Nanobody design against Pathogenicity locus from Methanosarcinaceae

Target sequence: MSGSKKEETLKELMQMPGFGKKSAEQLWDLGIRSISELKERDPELMYLELIDLRGRHIDRCVLYGFREAVYYASHKNPEPDLLKWWNWSDKNMEKKKNEKK

Starting nanobody (the binder), numbered sequentially along the chain: QVQLVESGGGLVQAGGSLKVSCAASGRTFSTYAMAWFRQAPGKEREFVSGIYVFGATRYADSVKGRFTISRDNTKNTVSLQMDSLKPEDTAVYYCAAGDVRLLRGMRAESFPYWGQGTQVTVSS

Here is the predicted structure of the unmutated complex.
Amino acid sequence: MSGSKKEETLKELMQMPGFGKKSAEQLWDLGIRSISELKERDPELMYLELIDLRGRHIDRCVLYGFREAVYYASHKNPEPDLLKWWNWSDKNMEKKKNEKK
Amino acid sequence: QVQLVESGGGLVQAGGSLKVSCAASGRTFSTYAMAWFRQAPGKEREFVSGIYVFGATRYADSVKGRFTISRDNTKNTVSLQMDSLKPEDTAVYYCAAGDVRLLRGMRAESFPYWGQGTQVTVSS
């Protein structure tokens, strides 16, 4: 693997709040090469695809991070509370659905 | 319902290159993993290459470095660029599609949708 292009991509992906090297590498493994490629994508599909790629269980906190990343990439002025990956838990997703107009 | 149609097969000399393509019809291409399998006469169908929805790729060891899979979501196509072809690559090449939510690896059993195949013949 080319180290310089991958490292540039990881640096960009790590700009997202809560995204460290491990989380950015998960996006890289999925084939994501920029934040803009996440715009309006399906984070549940990203999670399921990562499970298939790895052939093993992946902690659901990874899904919560994917939800945050897609939100970040899809909004010009993101709300600060929604840049916290734990606010994208399944429980909090149910709260958001119940509050929707 | 997904329909898959392969094209681009043909006769090529060893060391040459060929590109096969798979056109997909249906509403759900964007959520499908796509794969190429091949079957030589008298042999079982084997995995060649696969590509996931977000771009991750897989290759059989026998084709790594020689074959490149790609997908174009605007044209609903998957392509396999085959370089440095060998007589051992002679086979019918099949395009396959499956919903990522139902995949259990890039194995033939994971794919409910298949094309009719395109013949690739590599002469020595």

All structures and effects on binding described here are computed predictions, not measurements.

If the binder carries G to S at position 105, in CDR3, does its binding to the target get stronger?

Prediction: No, it weakens sharply instead. In the starting design, G105 makes a backbone hydrogen bond to target D52, a helix residue. With serine, the binder has no reliable modelled position on the target. Glycine allows close approaches and unusual backbone angles, so even a small side chain may disturb this bond. The starting design remains the running best.

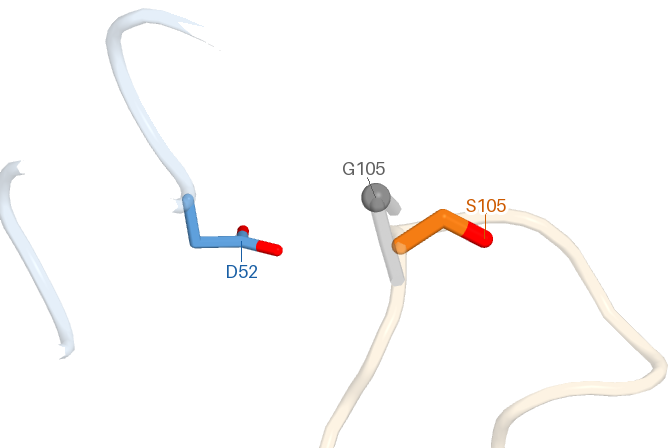
G to S at position 105 near target D52, overlaid on the earlier pose, with the old side chain gray, the new one orange and target residues blue. Throughout, dashed lines are the polar contacts of just the one model drawn; only those that persist from model to model count as bonds in the text.

Is binding increased, decreased or unchanged by three CDR2 substitutions: Y to F at position 52, F to L at position 54 and G to L at position 55?

Prediction: Greatly decreased, and the variant is dropped. Binder Y52 lies against target E49, D52 and L53 and hydrogen-bonds to D52. Binder F54 touches target L30, I32, R41, L45, M46 and E49, while G55 only grazes L30 and G31. The variant has no dependable binding arrangement. Losing a hydroxyl, losing a ring and adding bulk could each contribute.

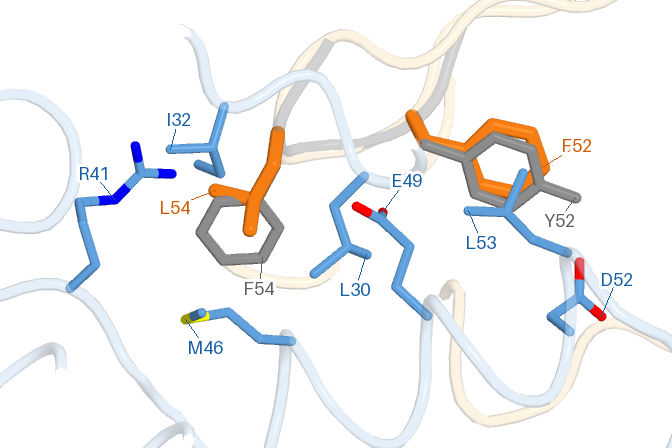
Y to F at position 52 and F to L at position 54, on the earlier pose, with target L30, I32, R41, M46, E49, D52 and L53.

What is the best estimate for A to V at position 56, in CDR2: does it strengthen, weaken or preserve binding?

Prediction: Weakens it greatly, by this estimate. Binder A56 nestles against target L30 and L53, and its backbone hydrogen-bonds to the backbone of L30. Valine suits leucine neighbors chemically, yet the variant finds no convincing fit. Its branched side chain probably needs more room than this close pairing allows, so alanine stays.

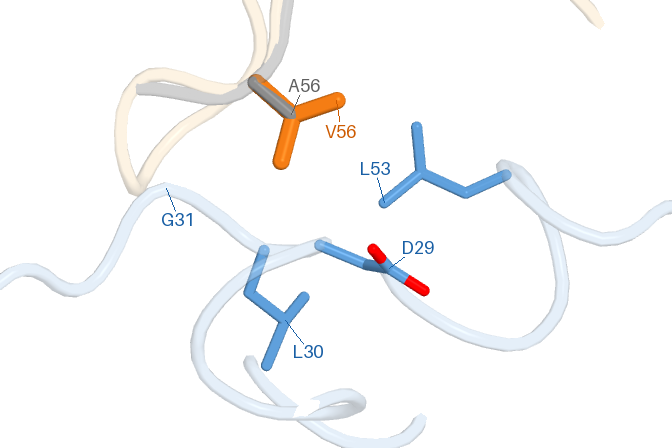
A to V at position 56, on the earlier pose, with target D29, L30, G31 and L53.

Does L to E at position 103, in CDR3, weaken the interaction between binder and target?

Prediction: Yes, it weakens the interaction severely. Binder L103 rests against target D52, whereas the glutamate variant cannot be placed with any certainty. A negative charge beside that aspartate would be repelled, which is a plausible cause. The starting design is still the running best.

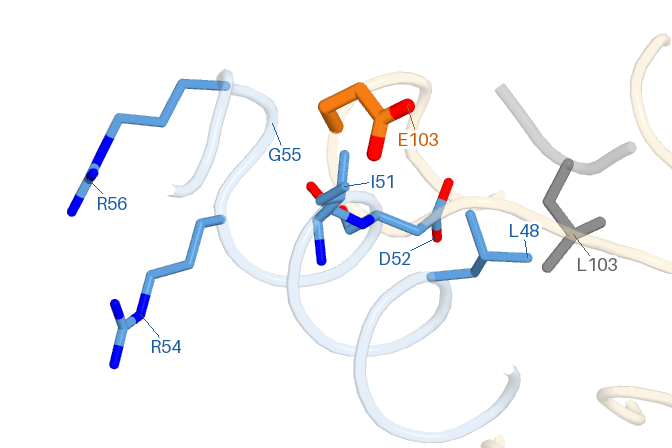
L to E at position 103, on the earlier pose, with target L48, I51, D52, R54, G55 and R56.

If the binder carries L to M at position 103, does its binding get stronger?

Prediction: Yes, it gets stronger. M103 leans on target D52 just as leucine does. Elsewhere, R58 in the binder's CDR2 stops packing against target L53 but keeps its hydrogen bond to that residue's backbone. These contacts do not explain the gain, though an uncharged, flexible methionine may settle more easily here. This variant becomes the running best, and M103 is carried forward.

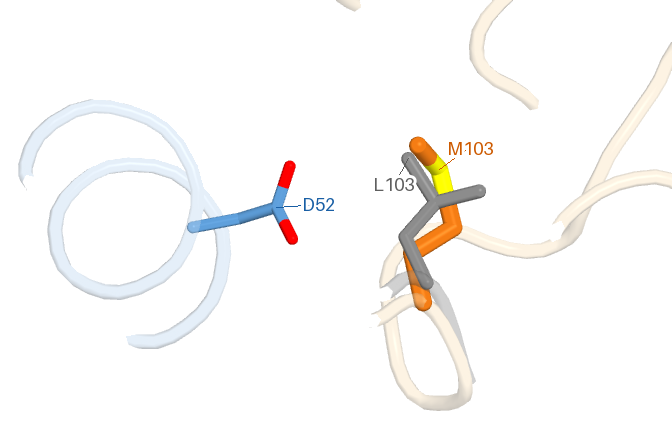
L to M at position 103, with target D52.

How would you classify the effect on binding of Y to H at position 52, G to R at position 105 and M to K at position 106: increased, decreased or unchanged?

Prediction: Decreased, by a wide margin. Binder Y52 and G105 both hydrogen-bond to target D52, while M106 in CDR3 makes no lasting contact. Positive charges might seem suited to an acidic surface, but the modelled placement becomes unreliable. Altering both partners of D52 is a likely cause, although the three effects cannot be separated. None is kept.

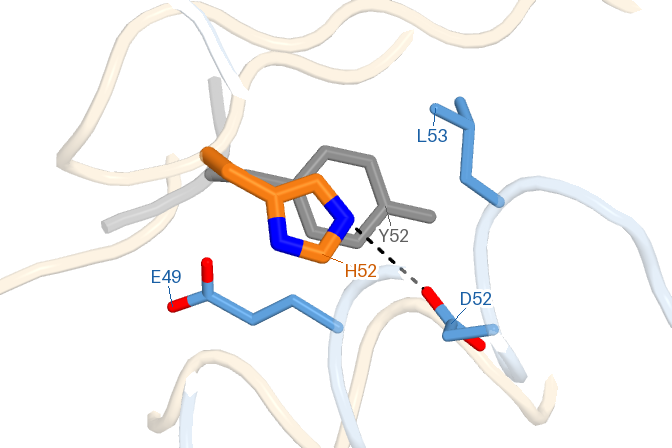
Y to H at position 52, with target E49, D52 and L53.

Does L to S at position 102, in CDR3, strengthen, weaken or preserve binding, at a best estimate?

Prediction: Preserves it, by this estimate. Neither leucine nor serine holds a consistent contact with the target, which probably explains why a small polar residue can replace a hydrophobic one. Nearby, binder V100 picks up a contact with target L48, to no clear benefit. The running best keeps L102.

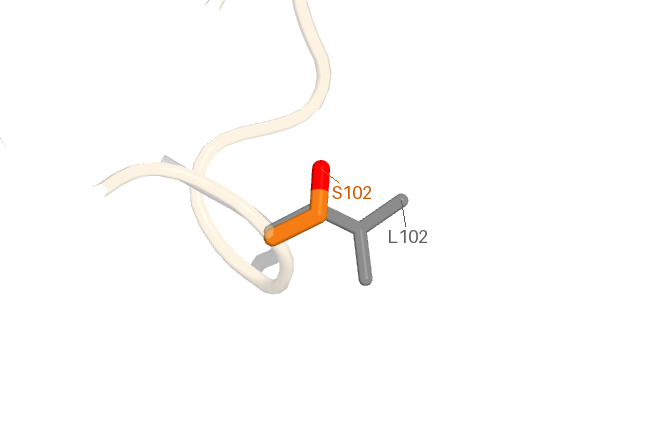
L to S at position 102, with no target residue close enough to be drawn.

Does G to I at position 105 weaken the interaction?

Prediction: Yes, and heavily. Where glycine offers its backbone hydrogen bond to target D52, isoleucine leaves the binder without a credible position. Small, polar serine and bulky, hydrophobic isoleucine now give the same result, suggesting that having a side chain at all is the difficulty. Glycine stays.

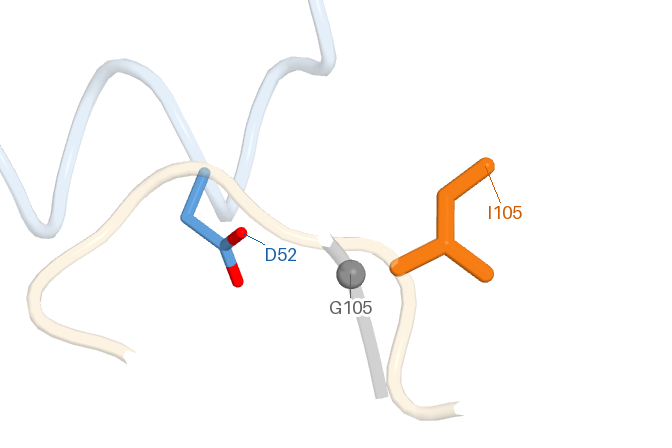
G to I at position 105, on the earlier pose, with target D52.

With Y to R at position 52, G to R at position 55 and V to H at position 100, does the binder hold the target more strongly?

Prediction: No, binding is much weaker. The substitutions remove the Y52 ring from target E49, D52 and L53, put a long side chain where G55 skims L30 and G31, and replace V100, which touches L45 and E49 from CDR3. No trustworthy arrangement emerges. Any attraction between the arginines and the target's acids seems unable to make up for the altered shape, and the variant is set aside.

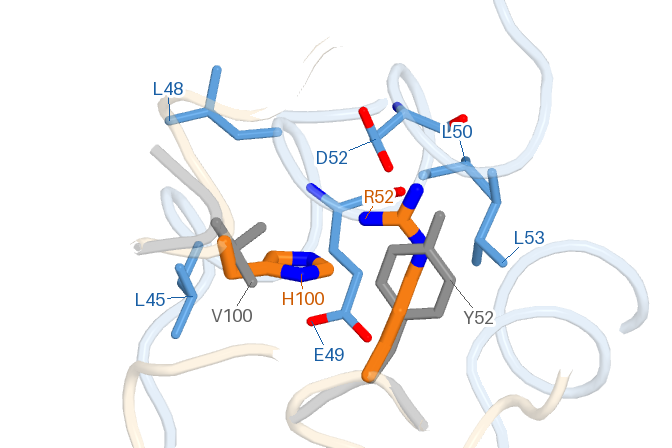
Y to R at position 52 and V to H at position 100, on the earlier pose, with target L45, L48, E49, L50, D52 and L53.

Is the effect of F to S at position 54 best classed as increased, decreased or unchanged binding?

Prediction: Strongly decreased. Binder F54 spans a largely hydrophobic patch formed by target helix residues L30, L45, M46 and E49 and loop residues I32 and R41. Serine hydrogen-bonds to E49 and to the backbone of L30, and its own backbone bonds to R41 and E49, but it packs only against L30. Binder R58 also loses its bond to the backbone of target L53. Extra hydrogen bonds apparently cannot replace a buried aromatic ring, so F54 stays.

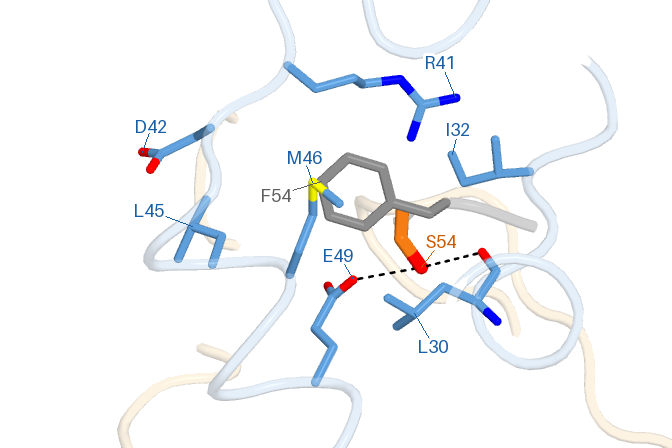
F to S at position 54, with target L30, I32, R41, D42, L45, M46 and E49.

By your best estimate, does V to F at position 53, in CDR2, strengthen, weaken or preserve binding?

Prediction: Weakens it substantially. Binder V53 sits against target L45 and makes a backbone hydrogen bond to E49. With phenylalanine, it is unclear where the binder would sit. The ring is probably too large to fit against the helix while that bond holds. Valine is retained.

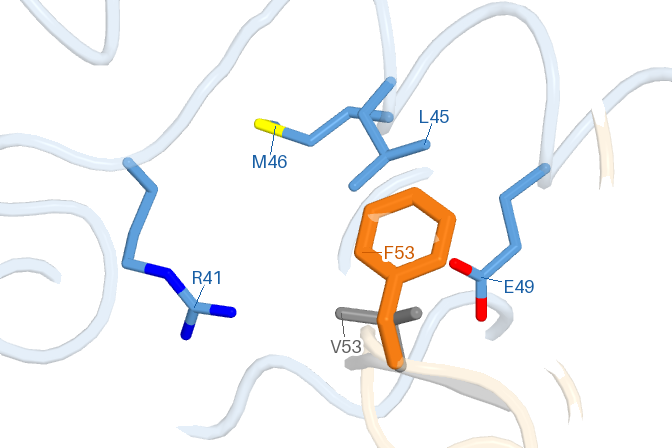
V to F at position 53, on the earlier pose, with target R41, L45, M46 and E49.

Does Y to K at position 52 weaken the interaction?

Prediction: Yes, drastically. Tyrosine covers target E49, D52 and L53 while hydrogen-bonding to D52. Lysine could in principle pair with either acid, but no well-defined complex results. A flexible chain presumably cannot supply the flat packing surface of the ring. The running best is unchanged.

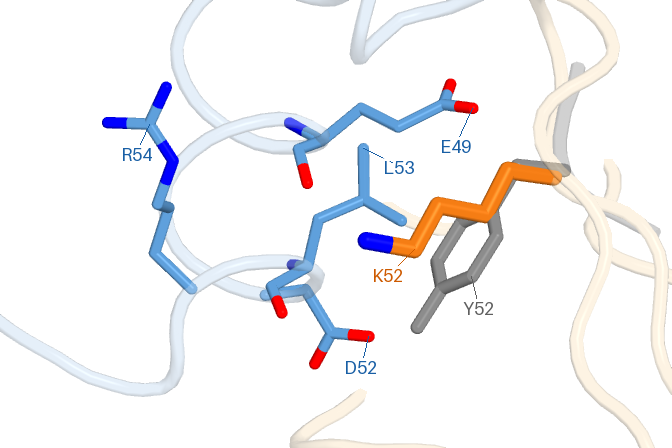
Y to K at position 52, on the earlier pose, with target E49, D52, L53 and R54.

If the binder carries Y to T at position 52, does its binding get stronger?

Prediction: No, it falls steeply instead, and the binder's placement is uncertain. Threonine retains a hydroxyl, but is probably too short to reach target D52 or cover E49 and L53 as tyrosine does. Together with the lysine result, this suggests that shape and reach matter along with polarity. Y52 stays.

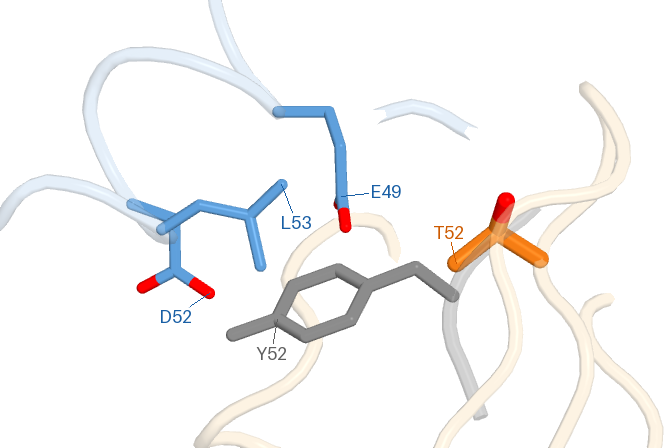
Y to T at position 52, with target E49, D52 and L53.

Is binding increased, decreased or unchanged by S to T at position 30, Y to W at position 52 and R to G at position 58?

Prediction: Decreased, and by a lot. Binder S30, in CDR1, only brushes target L45. Tryptophan keeps an aromatic ring at position 52 but lacks tyrosine's hydroxyl for target D52, and glycine removes the arginine that bonds to the backbone of target L53. Either loss might explain the lack of a settled fit, but neither is isolated. The variant is dropped.

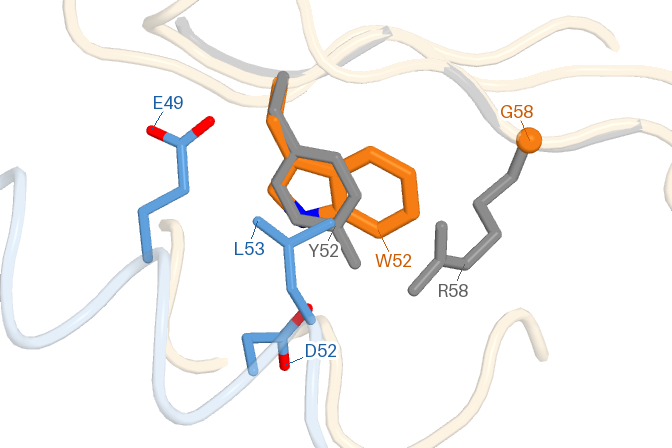
Y to W at position 52 and R to G at position 58, on the earlier pose, with target E49, D52 and L53.

Would you estimate that Y to R at position 52, V to Y at position 53 and R to L at position 58 together strengthen, weaken or preserve binding?

Prediction: They weaken it greatly, by this estimate. The three original residues hydrogen-bond to target D52, E49 and L53 respectively, all along one helix. Changing them together leaves no reliable docked structure. Losing the ring at 52 and adding one at 53 echo the earlier single substitutions, so the share due to L58 is unknown. None is carried forward.

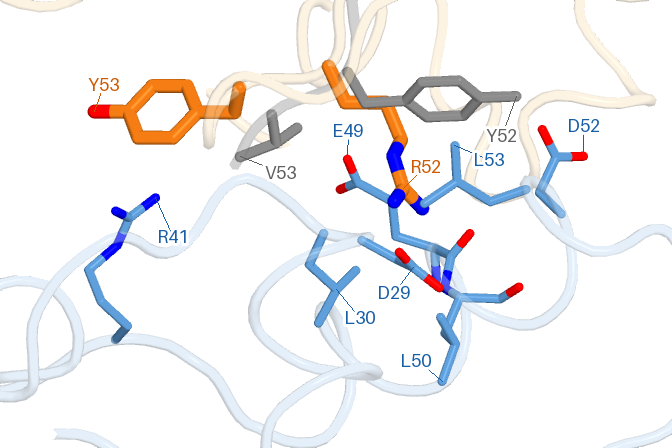
Y to R at position 52 and V to Y at position 53, on the earlier pose, with target D29, L30, R41, E49, L50, D52 and L53.

Do V to Y at position 53, R to L at position 101 and G to R at position 105 weaken the interaction?

Prediction: Yes, severely. In the running best, V53 and G105 make backbone hydrogen bonds to target E49 and D52, and R101 in CDR3 lies against L48. The variant's contacts cannot be assigned reliably. Added bulk at 53 or 105 could be enough to account for this, so it says little about position 101. The running best stands.

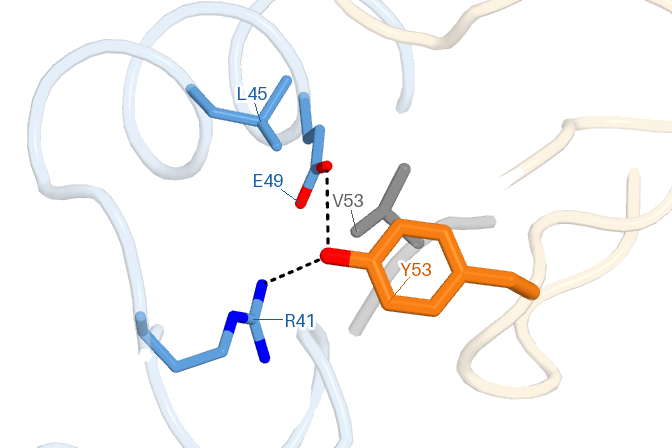
V to Y at position 53, with target R41, L45 and E49.

If the binder carries T to D at position 31, V to A at position 100 and L to S at position 102, does its binding get stronger?

Prediction: Yes, it gets stronger. In CDR1, T31 touches target L45, while D31 has no persistent contact. Shortening V100 to alanine gives up L45 but keeps E49. Position 102 still makes no regular contact, and binder M103 no longer packs against target D52. The lost contacts do not explain the gain, though a smaller residue at 100 may let CDR3 settle better. Serine at 102 was neutral alone, which hints at the other two substitutions without singling out either. All three join the running best.

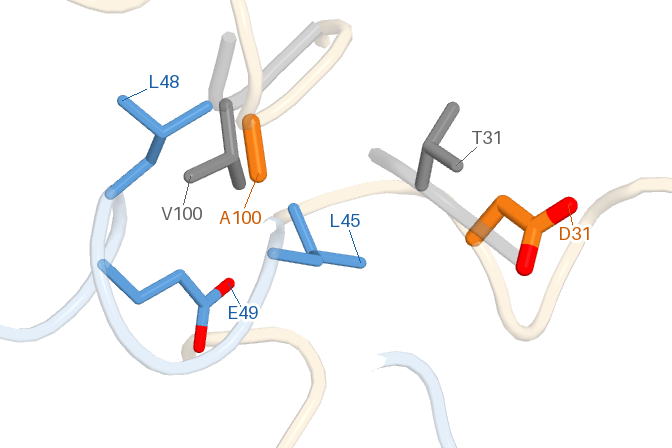
V to A at position 100 and T to D at position 31, with target L45, L48 and E49.

This variant is the overall best, with D31, A100, S102 and M103. It is predicted to bind far better than the starting design, through a confidently modelled interface.

Final sequence: QVQLVESGGGLVQAGGSLKVSCAASGRTFSDYAMAWFRQAPGKEREFVSGIYVFGATRYADSVKGRFTISRDNTKNTVSLQMDSLKPEDTAVYYCAAGDARSMRGMRAESFPYWGQGTQVTVSS

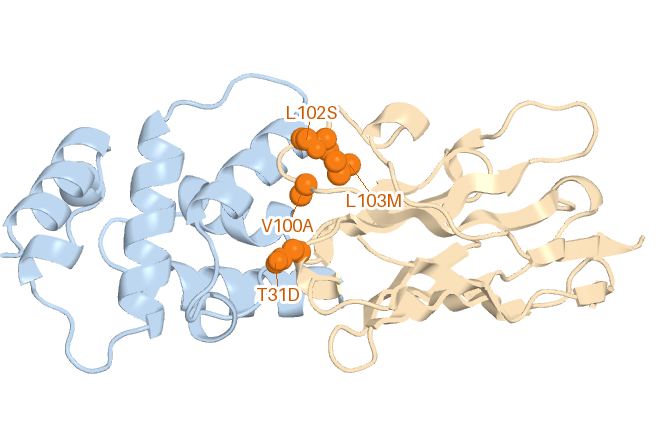
The whole final complex, with the target pale blue, the binder pale orange and side chains that differ from the start as orange spheres.

For this target, the predictions favor an interface carried largely by CDR2. They favor tyrosine at binder position 52, to cover target E49, D52 and L53 and hydrogen-bond to D52, and phenylalanine at 54, to fill the patch around target L30, I32, L45 and M46. Compact residues suit the neighboring sites, with V53 bonding through its backbone to target E49 and A56 to L30. Binder R58 adds a bond to the backbone of target L53, although it is never tested alone.

In CDR3, the predictions favor glycine at 105 for its backbone bond to target D52, and uncharged methionine at 103. In the final model, binder R101 forms a salt bridge with target D42 and packs against L45 and L48, while A100 touches E49. Alanine at 100 and aspartate at 31 are supported only in combination, and position 102 tolerates serine. The predictions argue against added bulk at 53, 56 or 105, glutamate at 103, and trading the rings at 52 or 54 for polar or charged side chains.